Biochemist: The target is the Rieske iron-sulfur subunit of the cytochrome bc1 complex from Actinomycetes, and the design is a 66-residue minibinder.

Target sequence: MAEPSRRTVITAAAGLVTLTGCAKYGEPTNPSPGTPQGAPANTVLGKTEDIPVGGGVIFAANRIVVTQPVKGTFKAFSSICTHLSCPVATVAHGTINCDCHGSKYAITDGSVVRGPAPRPLPPKQITITGDSITET

Starting design: GVYRVEYRDGVAFVFMEDGSVYEIPLPGAKGKKLKRLEVEYEDGALDIAYQFEDSDNLYFMYYPLN

Predicted starting complex, target first:
């Protein structure tokens, strides 16, 4: 009874492509070409076993911080502070910290714990395949 | 708090002022040399930061003592 059977893999359908808004028909959406932009380049970041529990790793060249708030749960965020674009500097006691002006963000969801940052760290998409962590 | 820290073969040895010693394996460190290892005590836990000689990546570990 309590099965939320209405929650299948919904949206796959119409909702996704929706808003082909008004402006779209002004031009034949001819492809030109460009290279398909959205081809995701999967970037291997590291191994799950290398991410400390309760902590994380700042992958400096990739501008990503990967956290493991509890064992087996991995989160990823931009490592660029949302105040003035300084890189974040540390991860400690449940927060990702920017040293430029003292902003702090939660390791669980990137939300601002302490300003002056005006908004959360953007989430990054990662995929774990076996023990490898890939940015997708 | 923390009196002294040593590193050997992927393991941090943390010596507390009260005489306790903790042997803490550092994720990702086996077989590597560190250029940075810092340990701070706060609120019943250790905050550990480390960095390998050959990388700009920064590792941060939380180690509760209770």
């Amino acid at each position: 009874m309590a099965e939320p059977s209405r929650r299948t893999v919904i949206t796959a359908a119409a909702g996704l492509v929706t808003l082909t808004g008004c402006a779209k028909y002004g031009e034949p959406t001819n492809p030109s070409p460009g290279t398909p932009q959205g081809a995701p380049a999967n970037t291997v970041l590291g191994k799950t076993e290398d991410i400390p529990v309760g902590g994380g790793v700042i992958f400096a060249a990739n501008r990503i911080v990967v956290t493991q708030p509890v064992k087996g749960t991995f989160k990823a965020f931009s490592s660029i502070c949302t105040h003035l674009s300084c890189p974040v500097a540390t991860v400690a006691h449940g927060t990702i910290n920017c040293d430029c002006h003292g902003s702090k963000y939660a390791i669980t969801d990137g939300s601002v714990v302490r300003g002056p940052a005006p908004r959360p760290l953007p989430p990054k998409q990662i995929t774990i395949t076996g023990d490898s962590i890939t940015e997708t | 708090g923390v009196y002294r820290v040593e590193y050997r073969d992927g393991v941090a040895f943390v010596f507390m002022e009260d005489g306790s010693v903790y042997e803490i394996p550092l994720p990702g460190a086996k077989g590597k040399k560190l250029k940075r290892l810092e340990v701070e005590y706060e609120d019943g836990a250790l905050d550990i930061a480390y960095q390998f000689e050959d990388s700009d990546n920064l590792y941060f570990m939380y180690y509760p003592l209770n």

How does the binder sit?

Structural biologist: Every structure and binding outcome here is a model's prediction, and none is a measurement. The binder's sixth strand pairs with a target strand, with backbone hydrogen bonds from binder Leu58 to target Ile58 and from binder Phe60 to target Gly56. The Phe60 ring packs against the target's Ile58, Thr90 and Val91, while its neighbours Tyr59, Met61 and Tyr62 rest on target Val57, Pro52 and Gly54, respectively.

Just before that strand, binder Asn57 lies against target Phe59 and hydrogen-bonds to the backbone of target Ala60. Elsewhere, binder Pro27 meets target Asp50 and Pro52, and the binder's Glu42 and Asp47 flank target His93, with Asp47 hydrogen-bonding to it. This design is our initial reference, meaning the best so far, on which each trial is built.

Biochemist: What does Leu58Phe do to the binder?

Structural biologist: By the model, it is about as likely to bind as the reference, which stays. The binder shifts, but the hydrogen bond to target Ile58 persists. That bond uses backbone atoms, which phenylalanine supplies just as leucine does.

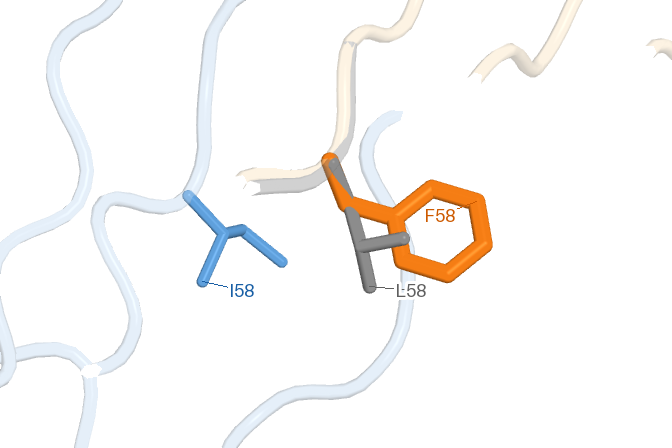
Leu58Phe beside target Ile58, with the old binder overlaid on the new pose, the old side chain gray, the new one orange and the target blue. Throughout, dashed lines are the polar contacts of just the one model drawn; the discussion ignores those that don't recur across predictions.

Biochemist: What about Glu42Trp, Asp47Gly and Leu58Val together?

Structural biologist: That variant is less likely to bind, by the model, and is dropped. Trp42 still lies against target His93, Val58 keeps the strand pairing, and binder Tyr59 gains contact with target Asp50. Glycine, however, has no side chain to replace Asp47's hydrogen bond and packing with His93. That loss is a plausible cause, though the mutations aren't separated.

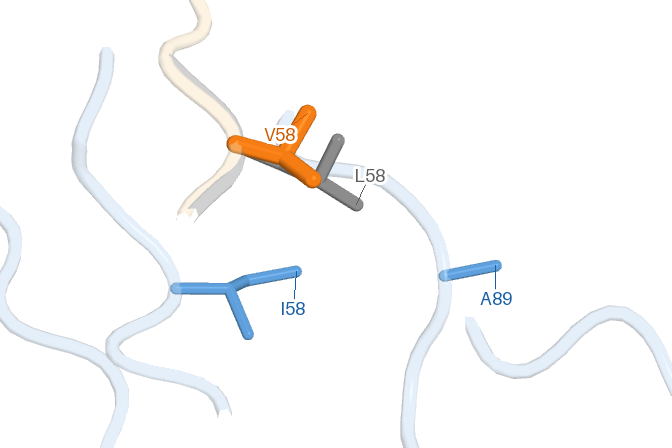
Leu58Val with target Ile58 and Ala89.

Biochemist: And Glu42Arg alone?

Structural biologist: The model rates it more likely to bind, so it becomes the reference. On the binder's fourth strand, arginine packs against target His93 as glutamate did, so the contacts don't explain the gain. Swapping a negative charge for a positive one may suit the surroundings, which include the binder's own Asp47.

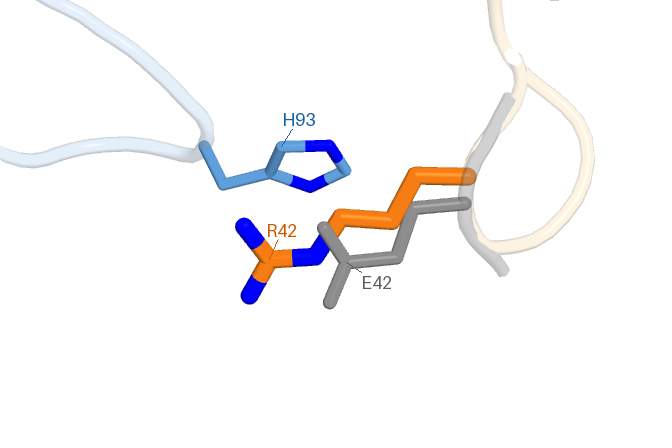
Glu42Arg next to target His93.

Biochemist: How do Ser20Lys, Phe52Ile and Asp56Glu fare?

Structural biologist: The predicted chance of binding hardly moves, and none is kept. Binder positions 20 and 52 make no lasting contact with the target, and the longer Glu56 only grazes target Ala60 and Ala61. Binder Tyr59 picks up target Asp50 and Tyr62 picks up His93, but Asn57 loses its hydrogen bond to Ala60, so gains and losses may cancel.

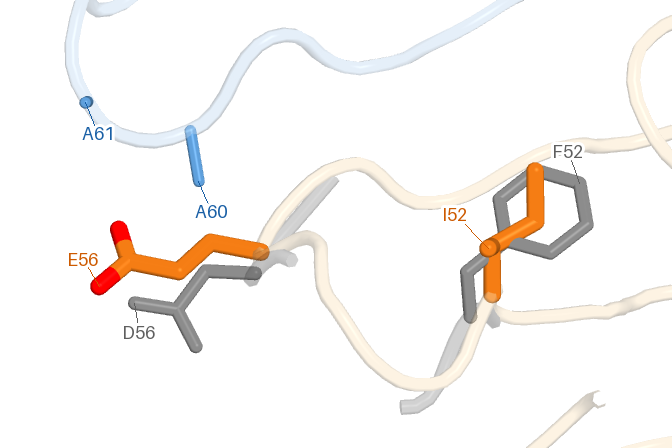
Asp56Glu and Phe52Ile, with target Ala60 and Ala61.

Biochemist: What happens with Phe60His?

Structural biologist: Binding becomes less likely, by the model, so phenylalanine stays. The binder moves, and histidine keeps the backbone bond to target Gly56 and the packing on Thr90 and Val91, but loses Ile58. I infer that a polar ring is poorly suited to this largely nonpolar patch.

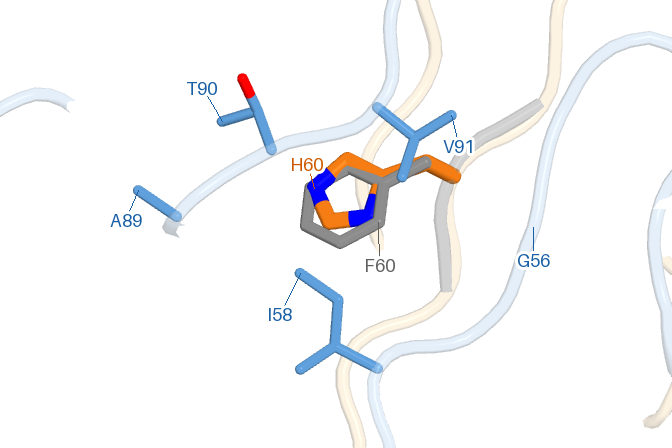
Phe60His with target Gly56, Ile58, Ala89, Thr90 and Val91, the old binder overlaid on the new pose.

Biochemist: Take Ser20Lys, Tyr41Glu and Met61Ala.

Structural biologist: This combination is more likely to bind, by the model, and is the new reference, retaining Arg42. Binder positions 20 and 41 have no steady hold on the target before or after, and Ala61 still rests on target Pro52. The pose changes, with binder Arg42 gaining a backbone hydrogen bond to target His93 and Tyr62 also packing on that histidine. Trimming methionine may let the binder settle differently, but no single mutation can take the credit.

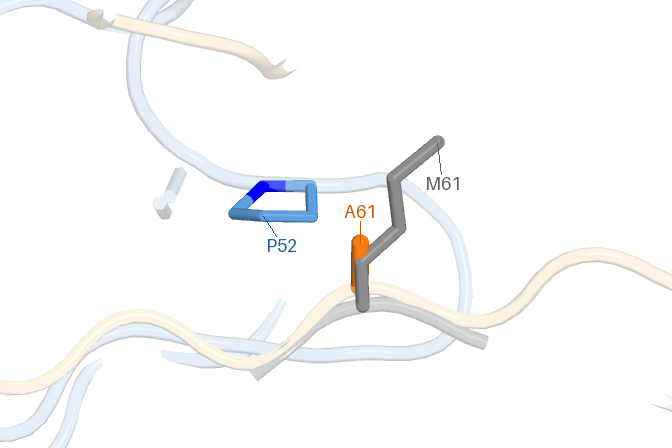
Met61Ala against target Pro52.

Biochemist: What comes of Leu34Asn, Tyr59Val and Phe60Asp?

Structural biologist: The model finds this variant far less likely to bind and cannot place it reliably, so it is discarded. In the reference, Leu34 only brushes target Ala14, while Tyr59 covers Val57 and Phe60 covers Ile58, Thr90 and Val91. Removing both rings and putting a charge against nonpolar side chains probably undermines the paired strand.

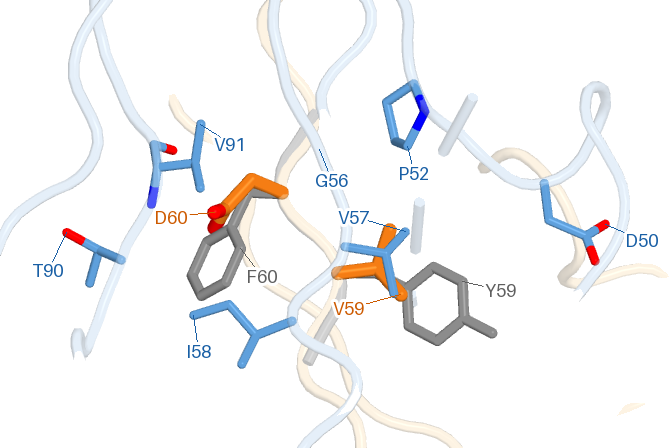
Phe60Asp and Tyr59Val laid onto the earlier pose, with target Asp50, Pro52, Gly56, Val57, Ile58, Thr90 and Val91.

Biochemist: And Tyr3Arg, on the binder's first strand?

Structural biologist: It is no more or less likely to bind, by the model, and the reference stands. Tyrosine just skims target Ile10, and arginine finds no regular partner in the shifted pose. There seems to be little contact to lose.

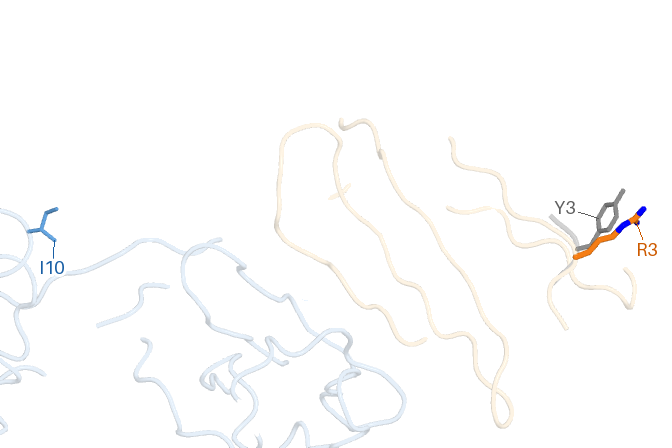
Tyr3Arg near target Ile10.

Biochemist: How about Arg4Tyr, Asp56Tyr and Asn57Thr?

Structural biologist: Predicted binding is much less likely, and with no dependable pose the variant is set aside. In the reference, Arg4 has no steady partner on the target and Asp56 scarcely reaches Ala60, whereas Asn57 packs on target Phe59 and hydrogen-bonds to the Ala60 backbone. Branched threonine may fit that spot badly, though either tyrosine could contribute.

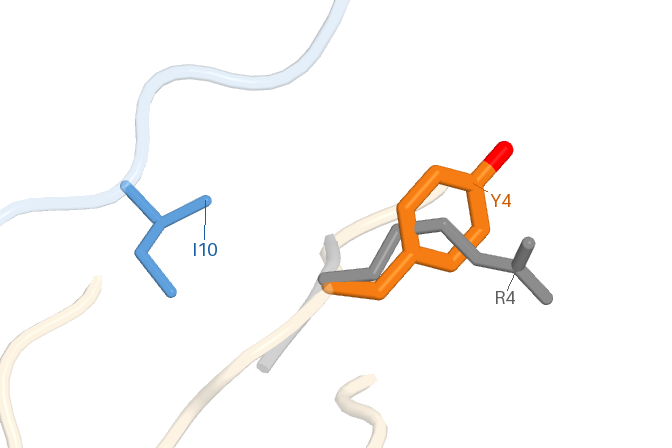
Arg4Tyr laid onto the earlier pose, with target Ile10.

Biochemist: What do Glu40Asp, Asn57Asp and Phe60Ala give?

Structural biologist: They leave the modelled likelihood of binding about level and aren't carried forward. The shorter Asp40 loses glutamate's salt bridge to target Arg7. Asp57, shaped much like asparagine, keeps the contacts with target Phe59 and Ala60. Ala60 of the binder retains its backbone bond to Gly56 but packs only on Val91.

As the binder shifts, its Asp47 gains packing on target Ala92 and a hydrogen bond to the His93 backbone, and its Leu58 packs on target Ile58. These may compensate, but in this setting position 60 can evidently do without a ring.

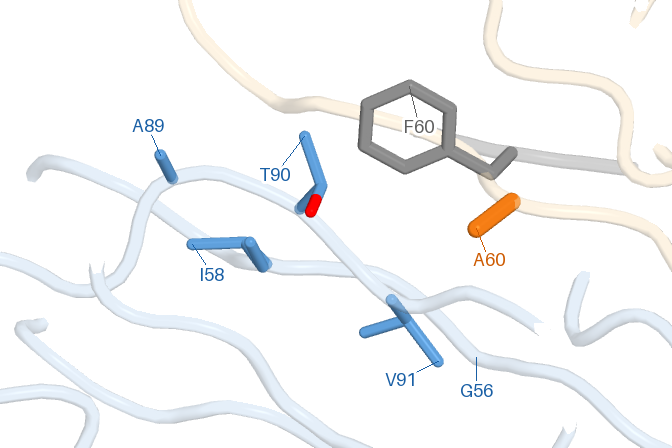
Phe60Ala with target Gly56, Ile58, Ala89, Thr90 and Val91.

Biochemist: What about Val5Ala, Tyr7Leu and Gly28Arg?

Structural biologist: By the model, binding is about equally likely, so the reference holds. Ala5 loses a faint contact with target Ile10, and position 7 remains without a partner. Where glycine only grazed the target, Arg28 forms a salt bridge with Asp50. The shifted pose also brings binder Asp47 onto target Ala92, but puts Arg42 near target Lys104, where like charges may offset the gains.

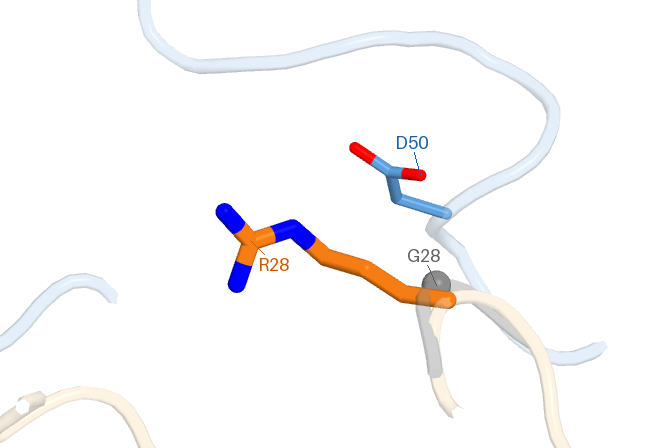
Gly28Arg with target Asp50.

Biochemist: Does Val2Met change anything?

Structural biologist: The model sees no real change in the chance of binding, and valine stays. The binder moves, and methionine doesn't maintain valine's packing on target Ile10, which suggests that this contact contributes little.

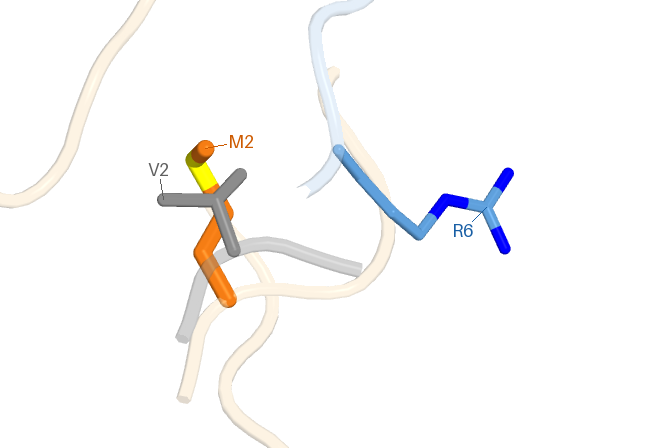
Val2Met near target Arg6, the old binder overlaid on the new pose.

Biochemist: And Arg8Tyr, Arg36Tyr and Leu58Met?

Structural biologist: That design is roughly as likely to bind, by the model, and isn't adopted. In an altered pose, the tyrosines find partners the arginines lacked: Tyr8 meets target Ala12, and Tyr36 meets Lys24, Glu27 and Pro28. Met58 keeps its backbone bond and also reaches Pro28. Binder Val5 packs on target Ala23, Lys35 hydrogen-bonds to Thr29, and Leu37 pairs backbones with Tyr25. This early stretch of the target may be flexible, so holding it could cost as much as it yields.

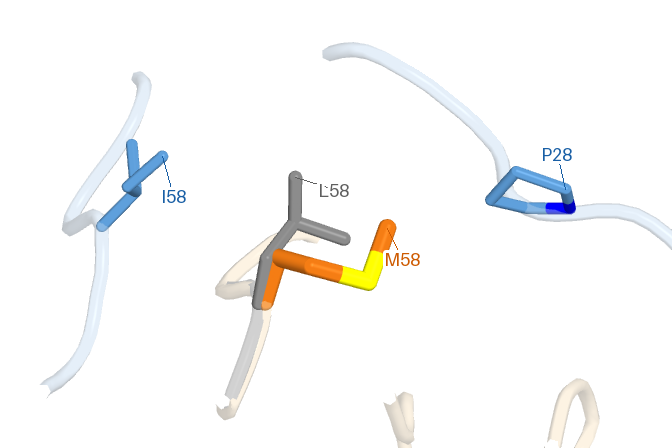
Leu58Met with target Pro28 and Ile58, the old binder overlaid on the new pose.

Biochemist: What does Asn57Phe do?

Structural biologist: It makes the design far less likely to bind, by the model, and is rejected. No trustworthy pose emerges. Asparagine sat against target Phe59 and hydrogen-bonded to the Ala60 backbone. Since aspartate preserved both contacts, I infer that this loop position suits a compact polar side chain, and that a bulky nonpolar ring disrupts the entry to the paired strand.

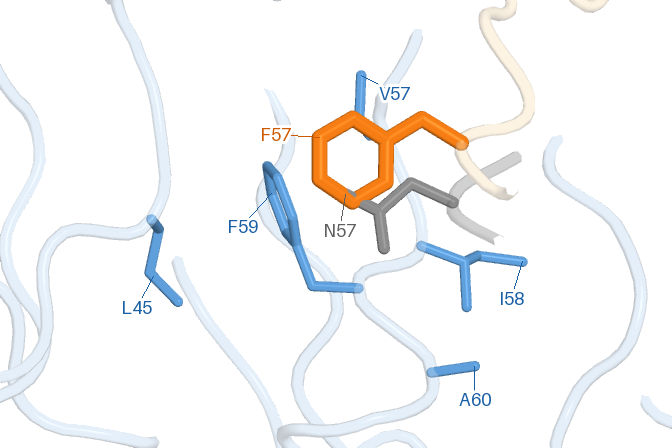
Asn57Phe with target Leu45, Val57, Ile58, Phe59 and Ala60.

Biochemist: How do Tyr7Arg, Gly28Tyr and Arg42Glu turn out?

Structural biologist: They lower the predicted chance of binding, so the reference remains. Binder position 7 still has no partner. With the pose shifted, Tyr28 packs on target Asp50 and binder Asp47 on Ala92, while Glu42 keeps arginine's contacts with His93. The contacts don't account for the decline, but it agrees with the earlier preference for arginine at 42.

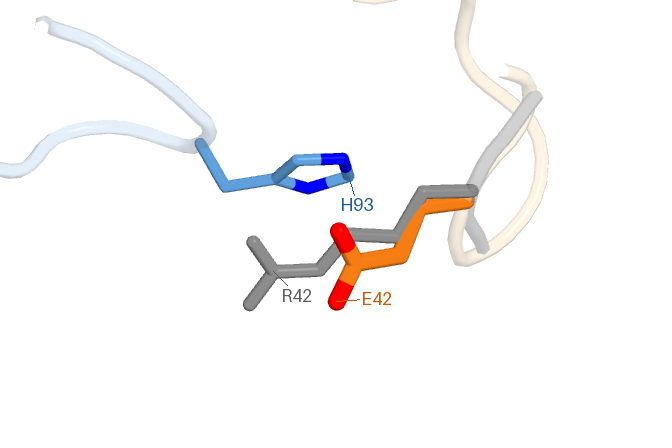
Arg42Glu next to target His93.

Biochemist: What of Leu37Tyr, Glu40His and Phe60Thr?

Structural biologist: Binding is much less likely, by the model, which gives no reliable placement, and none is kept. In the reference, Leu37 lightly touches target Ile10, Thr11 and Ala12, Glu40 pairs with Arg7, and Phe60 covers the patch around Val91. That salt bridge and that ring were both lost in an earlier trial without a net penalty, so the incoming side chains may be the trouble, perhaps the polar threonine.

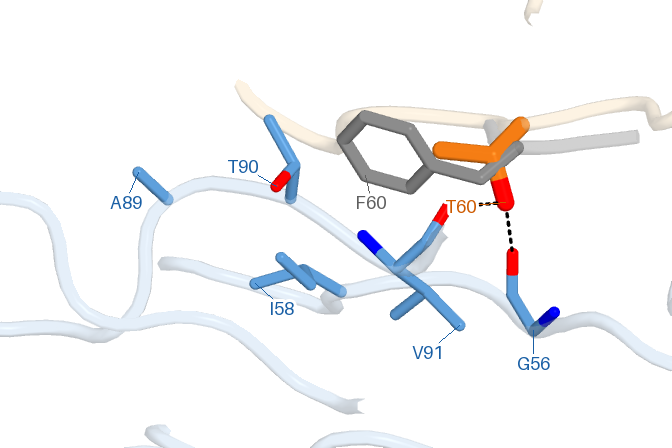
Phe60Thr with target Gly56, Ile58, Ala89, Thr90 and Val91.

Biochemist: And Tyr3Phe?

Structural biologist: The modelled odds of binding are essentially unchanged, as is the reference. Without the hydroxyl, the binder shifts and the faint contact with target Ile10 lapses. As with arginine here, that seems to matter little.

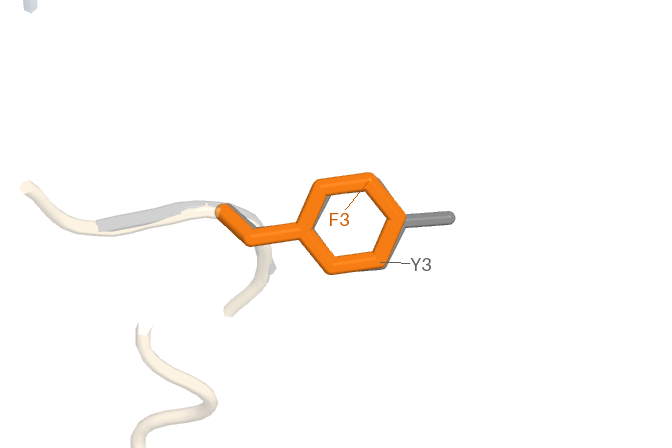
Tyr3Phe, the old binder overlaid on the new pose, with no target residue close enough to draw.

Biochemist: What about Lys35Arg?

Structural biologist: It is about as likely to bind, by the model, so lysine stays. Lysine has no steady contact, and arginine, with the same charge, only brushes target Glu27 and Thr29 in a shifted pose.

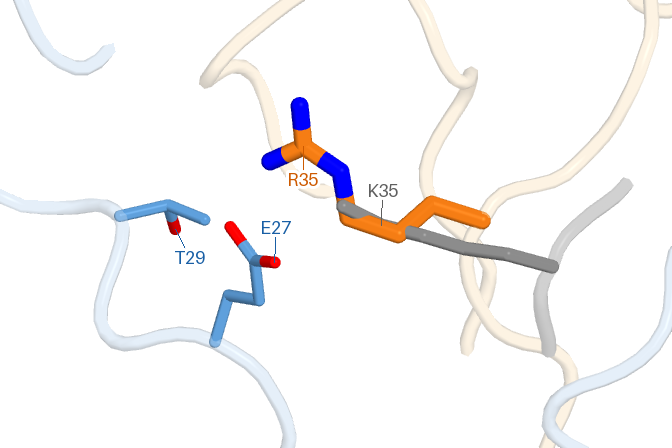
Lys35Arg near target Glu27 and Thr29.

Biochemist: And Glu38Gln?

Structural biologist: The model calls the likelihood of binding about even, and glutamate is retained. The binder moves and neutral glutamine loses the packing on target Val9, so neither that contact nor the charge appears important.

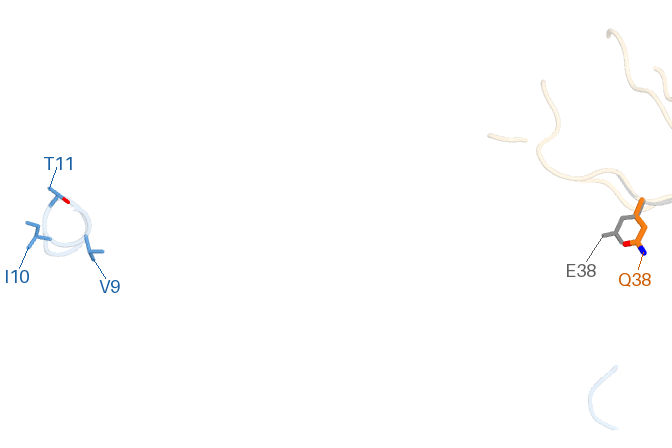
Glu38Gln with target Val9, Ile10 and Thr11.

Biochemist: Which design is best overall?

Structural biologist: The one carrying Ser20Lys, Tyr41Glu, Glu42Arg and Met61Ala. By the model, it is far more likely to bind than the starting design, and its interface is predicted with confidence.

Final design: GVYRVEYRDGVAFVFMEDGKVYEIPLPGAKGKKLKRLEVEERDGALDIAYQFEDSDNLYFAYYPLN

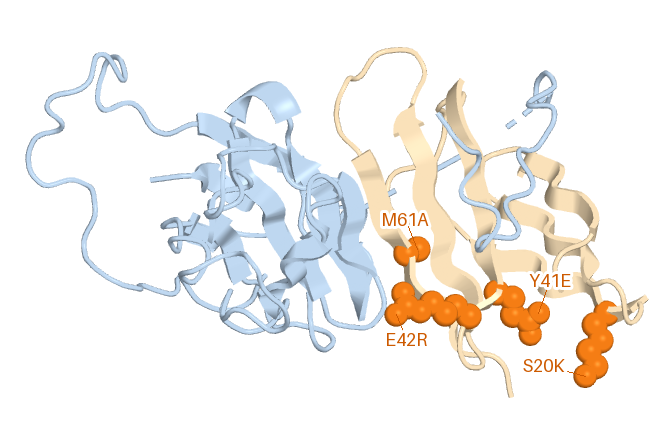
The whole final complex, with the target pale blue, the binder pale orange and the side chains that differ from the start as orange spheres.

Biochemist: So what does this target want from a binder?

Structural biologist: The predictions favor a strand that pairs with the target's backbone at Gly56 and Ile58. Binder position 57 wants a compact polar residue, asparagine or aspartate, against target Phe59 and Ala60. Position 58 works through its backbone and accepts leucine, phenylalanine or methionine. Position 60 appears to need a nonpolar side chain: phenylalanine serves, and alanine is tolerated alongside other mutations. Around it, the favored design has Tyr59 on target Val57, and a small Ala61, together with Pro27, on target Pro52.

The other anchor is target His93, surrounded by the binder's Arg42, Asp43, Asp47 and Tyr62. There the predictions prefer arginine to glutamate at 42, and suggest keeping the hydrogen-bonding side chain at 47.

They argue against a bulky ring at 57 and polar or charged residues at 60, and show little reward for extra contacts with the target's N-terminal stretch.